# Antibody recognition of an archaeal GIY-YIG nuclease family protein

The target was a GIY-YIG nuclease family protein from an archaeon.

Target sequence (residues named without a prefix): MSEKKQKVERNYFRYTLKRGNKIVYFGITNNLKRRVSEHKQVGLKFTSMSKIGPAVSRQSALNWERSSKKKYKKSHKGELPEYSNR

Starting antibody Fv (heavy chain H: and light chain L:, each numbered sequentially): VH: EVQLVESGGGVVQPGRSLRLSCAASGFTFSDYAMHWVRQAPGKGPEWVAVIWSDASDKHSADSVKGRFTISRDNSFNTLYLQMNSLGPEDTAVYYCARDLYSSDGEPFGRTLLFWGQGTLVTVSS VL: QSVLTQPPSVSGAPGQRVTISCTGSSSIIGDDEPIHWYQQLPGRAPKLLIFDNNIRASGVPDRFSGSKSGTSASLAITGLQTEDEAYYYCQSFLSSSGSLVFGGGTKVTVL

This is the structural model for those sequences.
């Protein structure tokens, strides 16, 4: 009898939004196409979305998002990307 | 085109009950948390309640807790507000509103992108 | 009483700049909790104008801008036009109650 124990789902994508070469947003989502469409609907202006590596767990994606914002602030005079202003 | 259409408002006496509905279209209703927000005449909006996209949980403002119940039917793309023990302080236009983004691992958003036209509830002797 | 304080009214002539303040406690508009802004025209529902402190919602002209510093947030309207005459509300999240909270509103009058 094979019993699948619960395992951590790896269904979250890490991504950036860019305007030209400038990162304007760090994000995570379990559905890239839906989230891109939502960003356009709310009014974000960007030229590309770049997926960062393979799908990961939600917690890993959250950790990456937090870390990426901190690193960005260190190299940008304490400022977050244009659309990550929280 | 996203549309939210509230209905069920009217004039009721104090102590009575009323049920509001909000018909949603133009988006995948089950992907979004939904809110009720009310606005008394001459005053600013007051948030009333939120329900998770899958209806697994909900939360209400202290001013209505125990009297008002938010619910949803994802099969019929409809949001509800059951309002019991109504008083004059509940007189307002009631709006249904959708989160800015779909519930992507978060319970609900903290900003409201789409609002209905509202339905007026008047509690009067 | 609103936990987010706005002036009841501001006014300006066409082409001028007006600002609307939104002030709360550090538990509401402290370092991490953003402020959002809505425009409400007479007889209409509120419309999201600015979210996450300074991001213009779709279709909102450049003359609207938002900022936040400490416990105070500001909405600025430059090049004021007659169609900007409306009520403006700030909004945030009150973590102590798990609630969305709105300011009492500011009427912008175009002279």
């Amino acid at each position: 009898m094979s019993e699948k124990k619960q395992k951590v789902e790896r269904n979250y994508f890490r991504y950036t939004l860019k305007r030209g070469n400038k990162i304007v947003y760090f994000g995570i989502t379990n559905n890239l196409k839906r989230r891109v469409s939502e960003h356009k609907q709310v009014g974000l202006k960007f030229t590309s979305m770049s997926k960062i590596g393979p799908a990961v767990s939600r917690q890993s994606a959250l950790n990456w998002e937090r870390s990426s914002k901190k690193k960005y602030k260190k190299s940008h005079k304490g400022e977050l990307p244009e659309y990550s202003n929280r | 085109e996203v549309q939210l259409v509230e209905s069920g408002g009217g004039v009721v006496q104090p102590g009575r009950s009323l049920r509001l509905s909000c018909a949603a279209s133009g988006f995948t209703f089950s992907d979004y948390a939904m809110h009720w927000v009310r606005q008394a005449p001459g005053k600013g909006p007051e948030w009333v309640a939120v329900i998770w996209s899958d209806a697994s949980d909900k939360h209400s403002a202290d001013s209505v807790k125990g009297r008002f119940t938010i619910s949803r039917d994802n099969s019929f793309n409809t949001l509800y507000l059951q309002m019991n023990s109504l008083g004059p302080e509940d007189t307002a236009v009631y709006y249904c509103a959708r989160d800015l983004y779909s519930s992507d691992g978060e319970p609900f958003g903290r900003t409201l992108l789409f609002w209905g036209q509202g339905t007026l509830v008047t509690v009067s002797s | 009483q609103s936990v987010l304080t706005q002036p009841p009214s501001v006014s300006g002539a066409p082409g001028q700049r007006v600002t609307i303040s939104c002030t709360g406690s550090s538990s509401i508009i402290g370092d991490d909790e953003p402020i959002h802004w809505y425009q409400q025209l007479p007889g209409r529902a509120p419309k999201l104008l600015i979210f996450d402190n300074n991001i213009r919602a779709s279709g909102v002209p450049d003359r609207f801008s938002g900022s936040k510093s400490g416990t105070s947030a500001s909405l600025a309207i430059t090049g004021l036009q007659t169609e900007d005459e409306a009520y403006y509300y700030c909004q945030s999240f009150l973590s102590s109650s798990g609630s969305l909270v709105f300011g009492g509103g500011t009427k912008v009058t175009v002279l």

All structures and changes in binding described here were computed predictions, and none was measured.

## Step 1. H:S102E + H:D104H

Both substitutions fell in CDR-H3. H:S102 had hydrogen-bonded to the target's helical residues R34, R35 and E38, while H:D104 had formed a salt bridge with R35 and hydrogen bonds to Y12, T29 and N30.

The variant underperformed the starting design in silico by a wide margin and was dropped. It could not be placed reliably on the target, so no new contacts could be read. Plausibly, glutamate brought a negative charge too near E38 while histidine removed the one that suited R35.

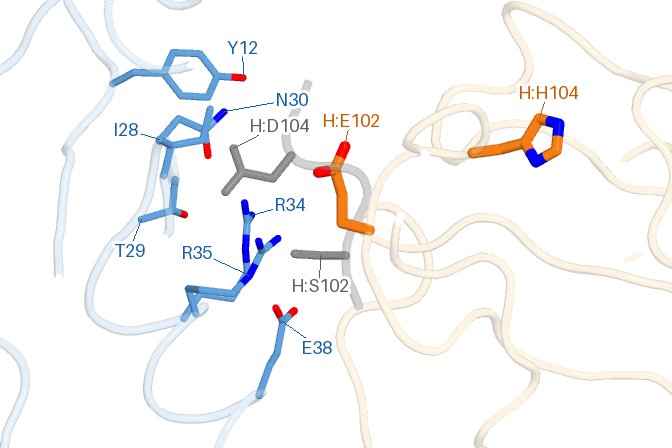
H:S102E + H:D104H laid onto the earlier pose near T29, N30, R34, R35 and E38, with old side chains gray, new ones orange and target residues blue. In every panel, a dashed line is a polar contact in that particular model; the discussion ignores those that don't recur across predictions.

## Step 2. H:F108Y + L:P34L

H:F108 in CDR-H3 had made no lasting contact with the target, and L:P34 in CDR-L1 had rested against R86.

This pair outperformed the starting design in silico and became the running best. The tyrosine likewise found no consistent partner, and the leucine still lay against R86. Nearby, H:D104 gained a salt bridge with R34 but lost a hydrogen bond to N30 and its packing against R35. The new charge pair may have helped, but the contacts did not reveal which substitution mattered.

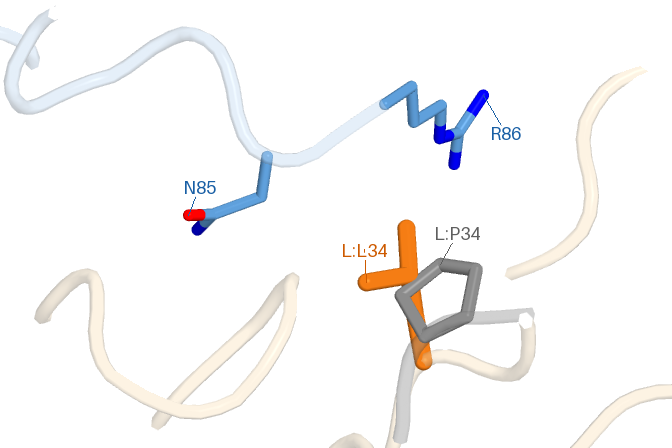
L:P34L beside target residues N85 and R86.

## Step 3. H:L113G + L:I55L

H:L113 in CDR-H3 had leaned on Q41, and L:I55 in CDR-L2 had touched both L44 and Y83.

In silico, the variant underperformed the running best and was set aside. Glycine left Q41, as did a hydrogen bond from H:R98, and the leucine reached Y83 but not L44. The lost packing probably outweighed some contacts recovered by H:D104 and H:G105.

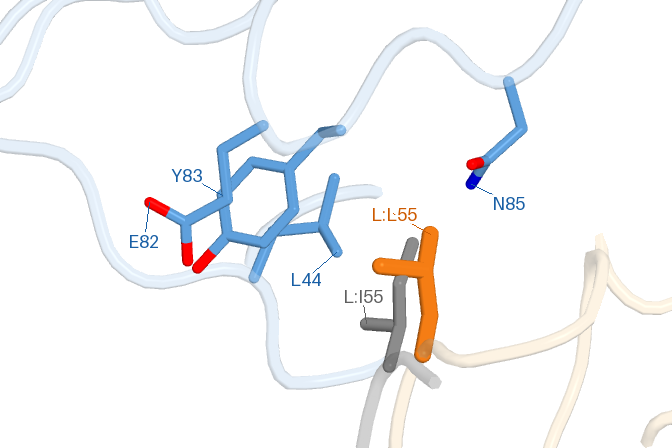
L:I55L with target residues L44, E82, Y83 and N85.

## Step 4. L:I55H + L:R56Y

Within CDR-L2, L:I55 had spanned L44 and Y83, whereas L:R56 had only grazed V42 and G43.

The running best stayed in place, as these substitutions underperformed it in silico. Histidine kept Y83 but lost L44, and the tyrosine remained peripheral. L:L34 parted from R86 and L:N54 from N85, while L:D52 traded its backbone hydrogen bond to N85 for a side-chain one. A flat, polar ring may have fitted the nonpolar patch less well than isoleucine, though the tyrosine could also have disturbed the loop.

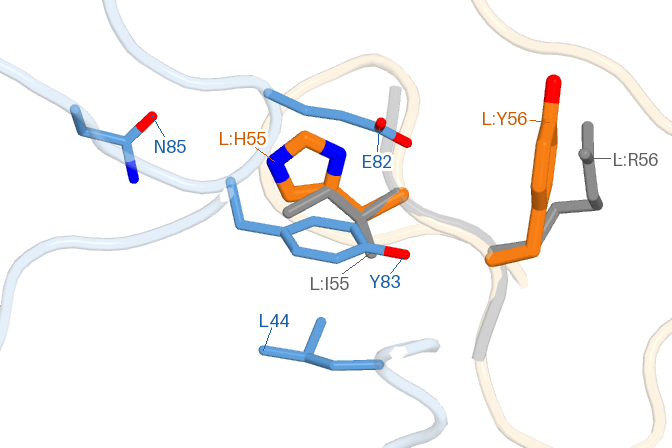
L:I55H + L:R56Y near target residues L44, Y83 and N85.

## Step 5. H:Y32F + H:S102N

H:Y32 in CDR-H1 had lain against E38 and hydrogen-bonded to it. H:S102 had engaged R34, R35 and E38 through its hydroxyl.

The result underperformed heavily in silico and was discarded. Phenylalanine still touched E38 but could not hydrogen-bond to it. Asparagine preserved the backbone bonds and the contact with R34, yet made none of serine's side-chain bonds, and H:D104 slipped off T29. Removing both hydroxyls probably left this charged helix face short of polar partners.

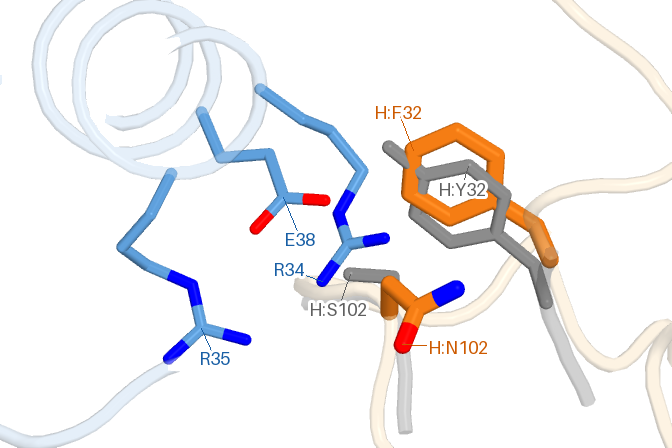
H:Y32F + H:S102N facing target residues R34, R35 and E38.

## Step 6. L:F51E + L:D52R

The framework residue L:F51 had covered V42 and L44. Next to it in CDR-L2, L:D52 had made a backbone hydrogen bond to N85.

Here the design underperformed the running best by a large amount in silico and went no further. Glutamate hardly met V42 or L44, while arginine lay along N85 and bonded to the backbone of Y83. Hydrogen bonds from L:N54 to N85 and from L:S58 to V42 disappeared, along with the contact between L:L34 and R86. Placing a charge against nonpolar residues and reversing the adjacent one likely unsettled the light chain's footing.

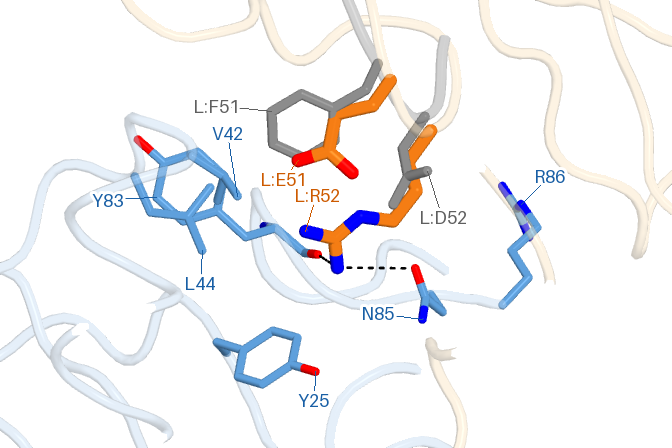
L:F51E + L:D52R among target residues V42, L44, Y83, N85 and R86.

## Step 7. L:D52Y + L:I55M

L:D52 had held N85 through its backbone, and L:I55 had bridged L44 and Y83.

A large predicted loss followed: the variant underperformed in silico and was not kept. Tyrosine only brushed N85, and methionine touched Y83 alone. Like leucine and histidine before it, methionine missed L44, suggesting that isoleucine's branching close to the backbone suited that spot. The bulky tyrosine may also have displaced the loop from N85.

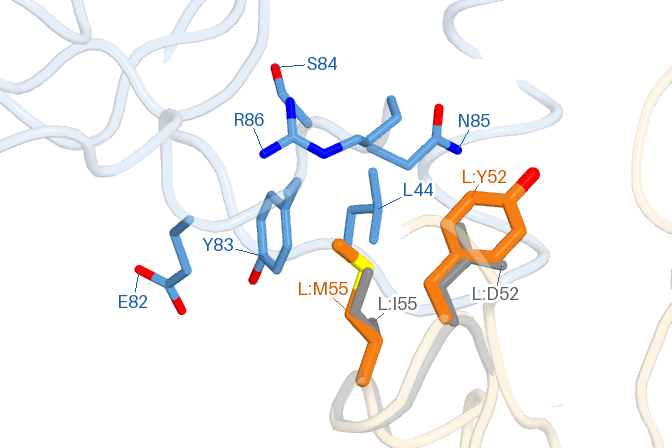
L:D52Y + L:I55M near target residues L44, Y83, N85 and R86.

## Step 8. H:D31T + H:F114M

H:D31 in CDR-H1 had formed a salt bridge with R34, and H:F114 in CDR-H3 had sat against Q41.

The pair underperformed in silico, leaving the running best unchanged. Each new side chain made only a glancing contact with the old partner, and H:Y32 no longer pressed against E38. Neutral threonine could not replace the charge pair, and flexible methionine probably offered Q41 a poorer surface than the aromatic ring had.

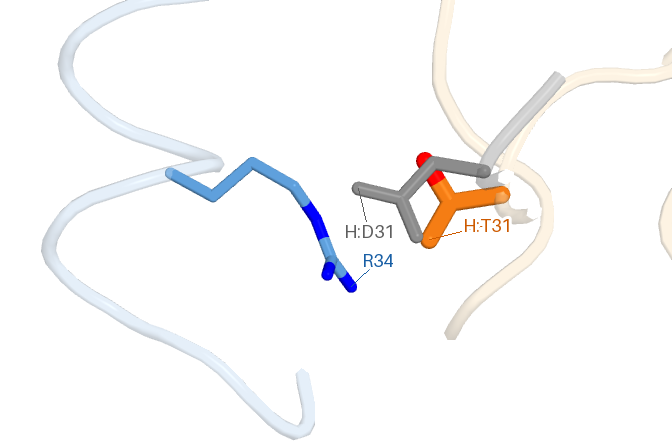
H:D31T opposite target residue R34.

## Step 9. H:S102G + L:L34P

H:S102 had bonded to the target helix through both side chain and backbone. L:L34, here returned to the original proline, had touched R86.

Against the running best, this combination underperformed in silico and was abandoned. Glycine retained the backbone bonds to R35 and E38, proline still met R86, and H:D104 picked up contact with Y12. The missing hydroxyl was a likely cost, although the reversion also undid part of step 2.

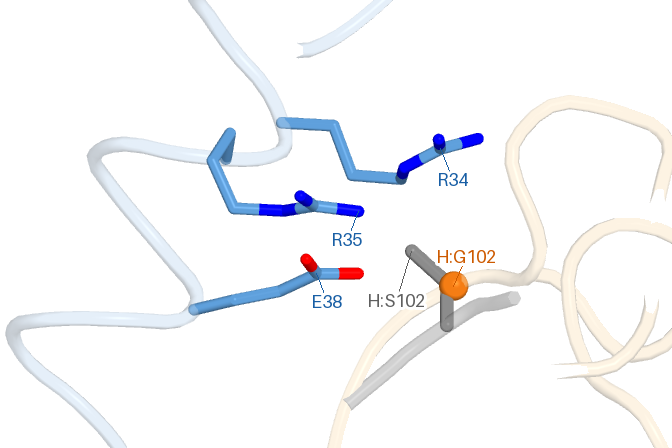
H:S102G beside target residues R34, R35 and E38.

## Step 10. H:S102P + L:L34P

The same positions changed again, with proline replacing both the serine that bonded to R34, R35 and E38 and the leucine beside R86.

The variant underperformed severely in silico and was rejected. No dependable binding pose emerged. Since step 9 had carried the same light-chain reversion, the deeper loss pointed to H:P102. Proline lacks a backbone NH as well as a hydroxyl, and its ring restricts the chain, so it may have broken the bonds that glycine had preserved.

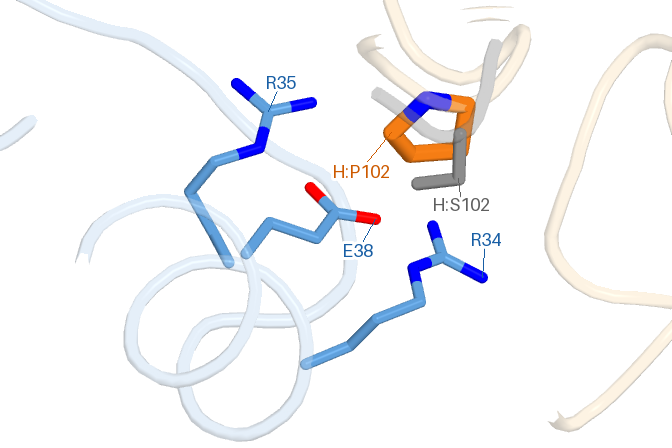
H:S102P with target residues R34, R35 and E38.

## Step 11. H:L100V + L:S58H

H:L100 in CDR-H3 had nestled against V42, and L:S58 in CDR-L2 had shared a backbone-to-backbone hydrogen bond with that residue.

The variant roughly matched the running best in silico and did not replace it. Both interactions survived, and H:L113 gained a contact with V42 as H:Y101 lost one. A smaller aliphatic residue apparently sufficed at H:100, and the bond at L:58 needed no particular side chain.

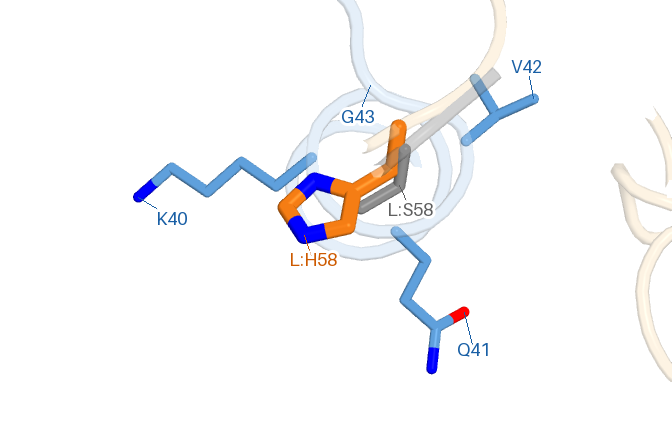
L:S58H near target residues K40, Q41, V42 and G43.

## Step 12. L:R56E + L:S58R

L:R56 had skirted V42 and G43, while L:S58 had bonded to V42 through the main chain.

Performance in silico was about level, so the running best was retained. The glutamate stayed marginal. The arginine kept the backbone bond and added contacts with Q41 and G43, without evident net benefit. Tolerance of a charge reversal at L:56 suggested that this side chain contributed little.

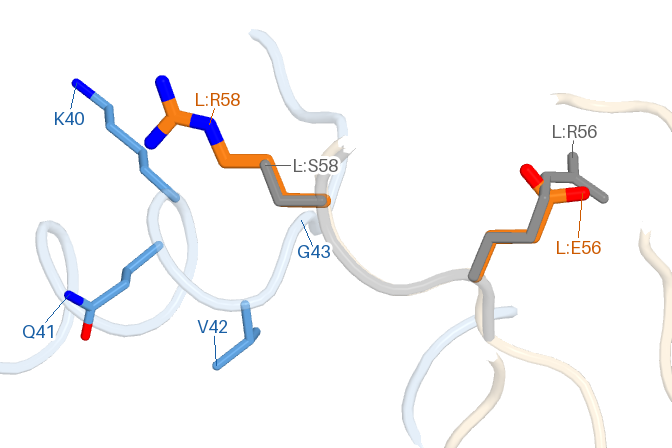
L:R56E + L:S58R alongside target residues Q41, V42 and G43.

## Step 13. H:Y101W + L:L34P

H:Y101 in CDR-H3 had lain across R35, E38, H39 and V42 and hydrogen-bonded to H39. L:L34 had rested on R86.

In silico this design underperformed greatly, and it was not carried forward. Tryptophan covered the same residues but lost the bond to H39, while proline kept R86. The site seemed to need tyrosine's size and well-placed hydroxyl, though the reversion may have shared in the loss.

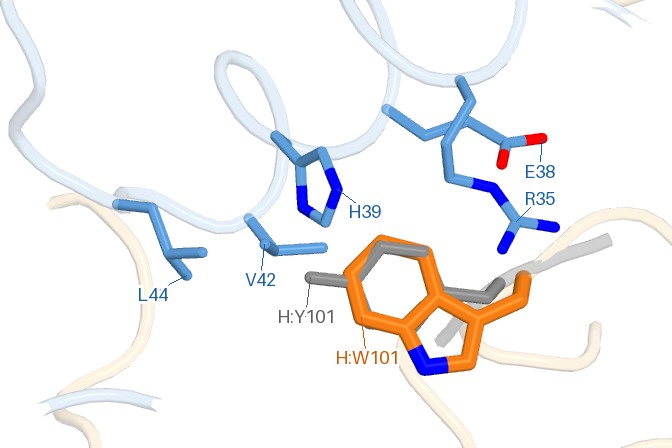
H:Y101W against target residues R35, E38, H39 and V42.

## Step 14. H:E106P + L:A57I

H:E106 in CDR-H3, originally paired with R58, had no persistent partner in the running best. L:A57 in CDR-L2 had made only faint contact with V42 and G43.

Together the substitutions outperformed the running best in silico and took its place. Isoleucine settled against V42, and proline lightly touched R58, L62 and E65. The backbones of H:D104 and H:G105 now bonded to R58, and H:D104 also met Y12. In exchange, H:R98 and H:L113 released Q41, and H:S102 lost its backbone bond to R35. Proline may have stiffened the loop in a useful shape while isoleucine added nonpolar contact, but their effects could not be separated.

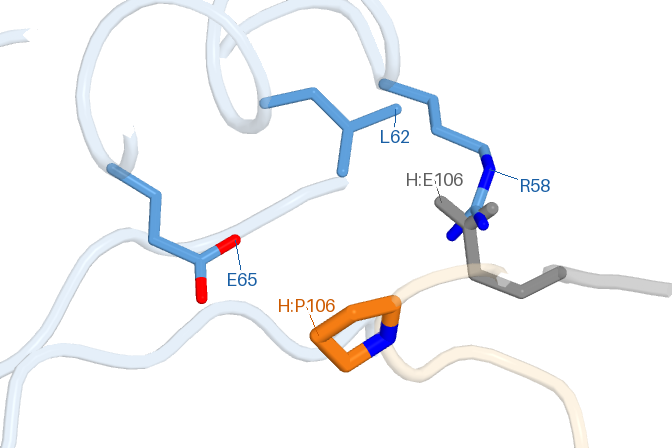
H:E106P near target residues R58, L62 and E65, with the old binder laid onto the new pose.

## Step 15. H:Y108P + L:L94I

In the new running best, H:Y108 had hydrogen-bonded to E65 and K69 and leaned against R86. L:L94 in CDR-L3 had no regular contact with the target.

The variant underperformed in silico and was put aside. Neither new residue engaged the target. Backbone bonds from H:D104 to R58 and from L:D32 to R86 were lost, others to R35 and Y12 returned, and H:R110 came close to the like-charged R86. Losing the tyrosine's contacts was the most direct explanation, though an indirect effect of L:L94I remained possible.

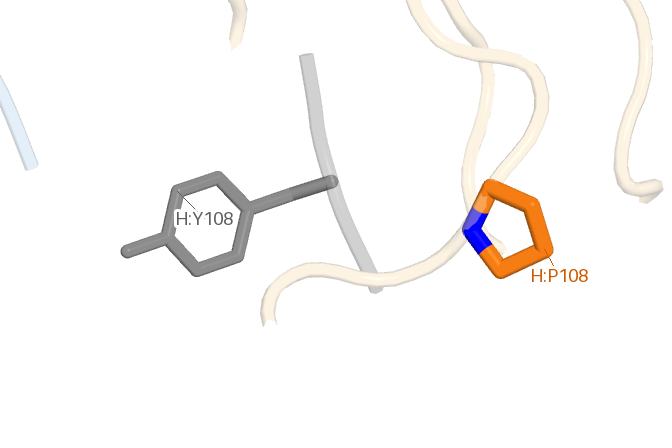
H:Y108P with the old binder laid onto the new pose, where no target residue was near enough to draw.

## Step 16. H:Y108G + L:L34N

H:Y108 had linked E65, K69 and R86, and L:L34 had lain against N85 and R86.

This pair underperformed the running best in silico and was not adopted. Glycine reached no target residue consistently, asparagine only skimmed N85 and R86, and H:D104 lost its backbone bond to R58. Both substitutions withdrew packing from R86, which probably added to the cost of losing the tyrosine's hydrogen bonds.

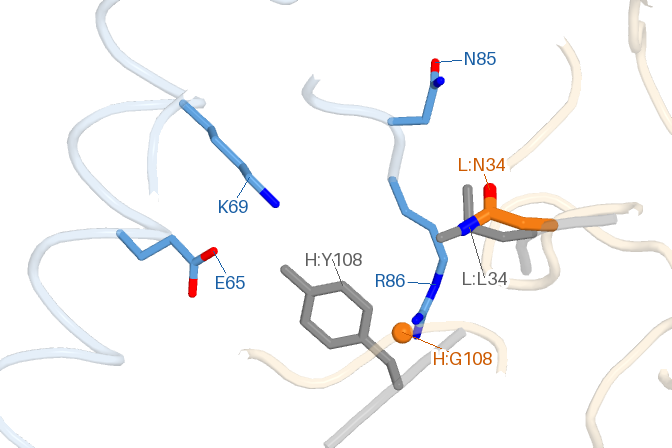
H:Y108G + L:L34N with target residues E65, K69, N85 and R86.

## Step 17. H:D104Q + H:P107Q

H:D104 had formed salt bridges with R34 and R35, hydrogen-bonded to T29, N30 and R58, and touched Y12. H:P107, also in CDR-H3, had just brushed R58 and L62.

The running best held, since the variant underperformed it in silico. H:Q104 touched T29 and R35 and kept the backbone bond to R58, but the salt bridges were gone, and H:Q107 merely grazed R86. H:G105 let go of R58, and H:Y108 of E65 and K69. Neutralizing the aspartate and relaxing the loop could each have contributed.

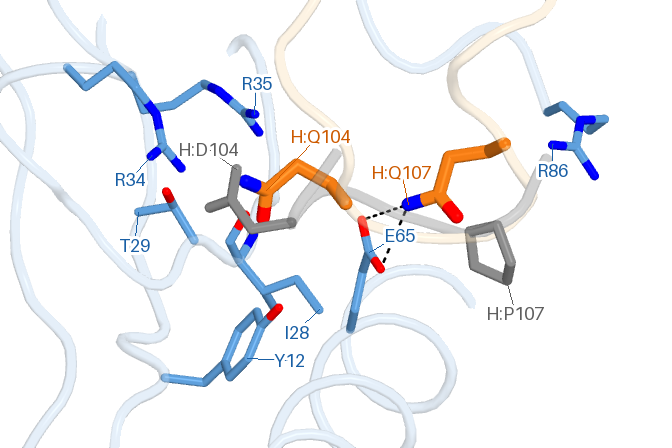
H:D104Q + H:P107Q among target residues T29, R34, R35, E65 and R86.

## Step 18. H:D104I + L:F51Y

H:D104 had anchored CDR-H3 to R34, R35, T29 and N30, and L:F51 had rested against V42.

The design underperformed by a wide margin in silico and was discarded. Its pose shifted, with isoleucine retaining only contact with Y12 and backbone bonds to Y12 and R58. The tyrosine stayed on V42 and added a bond to its backbone. However, H:G105 lost R58, H:Y108 lost E65, and H:R110 approached R86. A nonpolar residue beside the arginines was the likely difficulty, although L:F51Y was not tested alone.

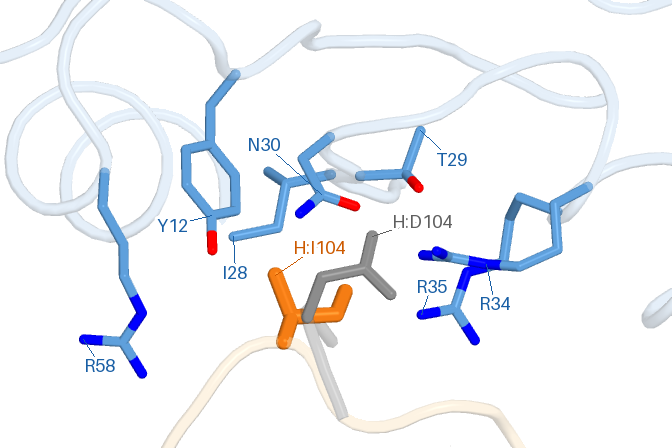
H:D104I near target residues Y12, T29, N30, R34, R35 and R58.

## The final design

The best design overall came from step 14 and carried H:E106P + H:F108Y + L:P34L + L:A57I. It far outperformed the starting design in silico, and its interface was predicted with confidence.

Final sequence: VH: EVQLVESGGGVVQPGRSLRLSCAASGFTFSDYAMHWVRQAPGKGPEWVAVIWSDASDKHSADSVKGRFTISRDNSFNTLYLQMNSLGPEDTAVYYCARDLYSSDGPPYGRTLLFWGQGTLVTVSS VL: QSVLTQPPSVSGAPGQRVTISCTGSSSIIGDDELIHWYQQLPGRAPKLLIFDNNIRISGVPDRFSGSKSGTSASLAITGLQTEDEAYYYCQSFLSSSGSLVFGGGTKVTVL

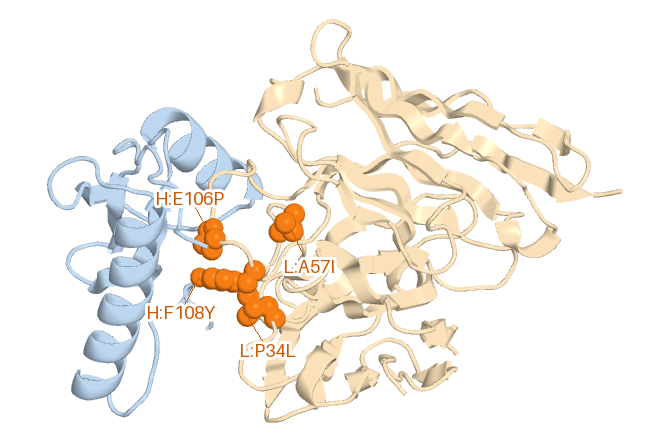
The whole final complex, with the target pale blue, the binder pale orange and side chains that differ from the start shown as orange spheres.

## What the predictions favored

Because substitutions came in pairs, the preference at each position was an inference. Along the charged helix, the predictions favored aspartate at H:104 for R34 and R35, another at H:31 for R34, and a small hydroxyl-bearing serine at H:102. They also favored tyrosines at H:32 for E38, at H:101 for H39, and at H:108 for E65 and K69, with proline at H:106 beside the backbone bonds to R58.

Around V42, L44 and Y83, the preferred side chains were nonpolar: phenylalanine at L:51, isoleucine at L:55 and L:57, and leucine or valine at H:100. Phenylalanine at H:114 covered Q41. Toward the target's C-terminus, L:D52 and L:N54 held N85, and leucine at L:34 met N85 and R86. L:56 and L:58 tolerated some variation.

The predictions disfavored designs that removed the acids facing the arginines, gave up the hydroxyls along the helix, enlarged L:52 or put a charge against the nonpolar patch. The largest predicted losses included every design with proline or a larger side chain at H:102, and the one with tryptophan at H:101.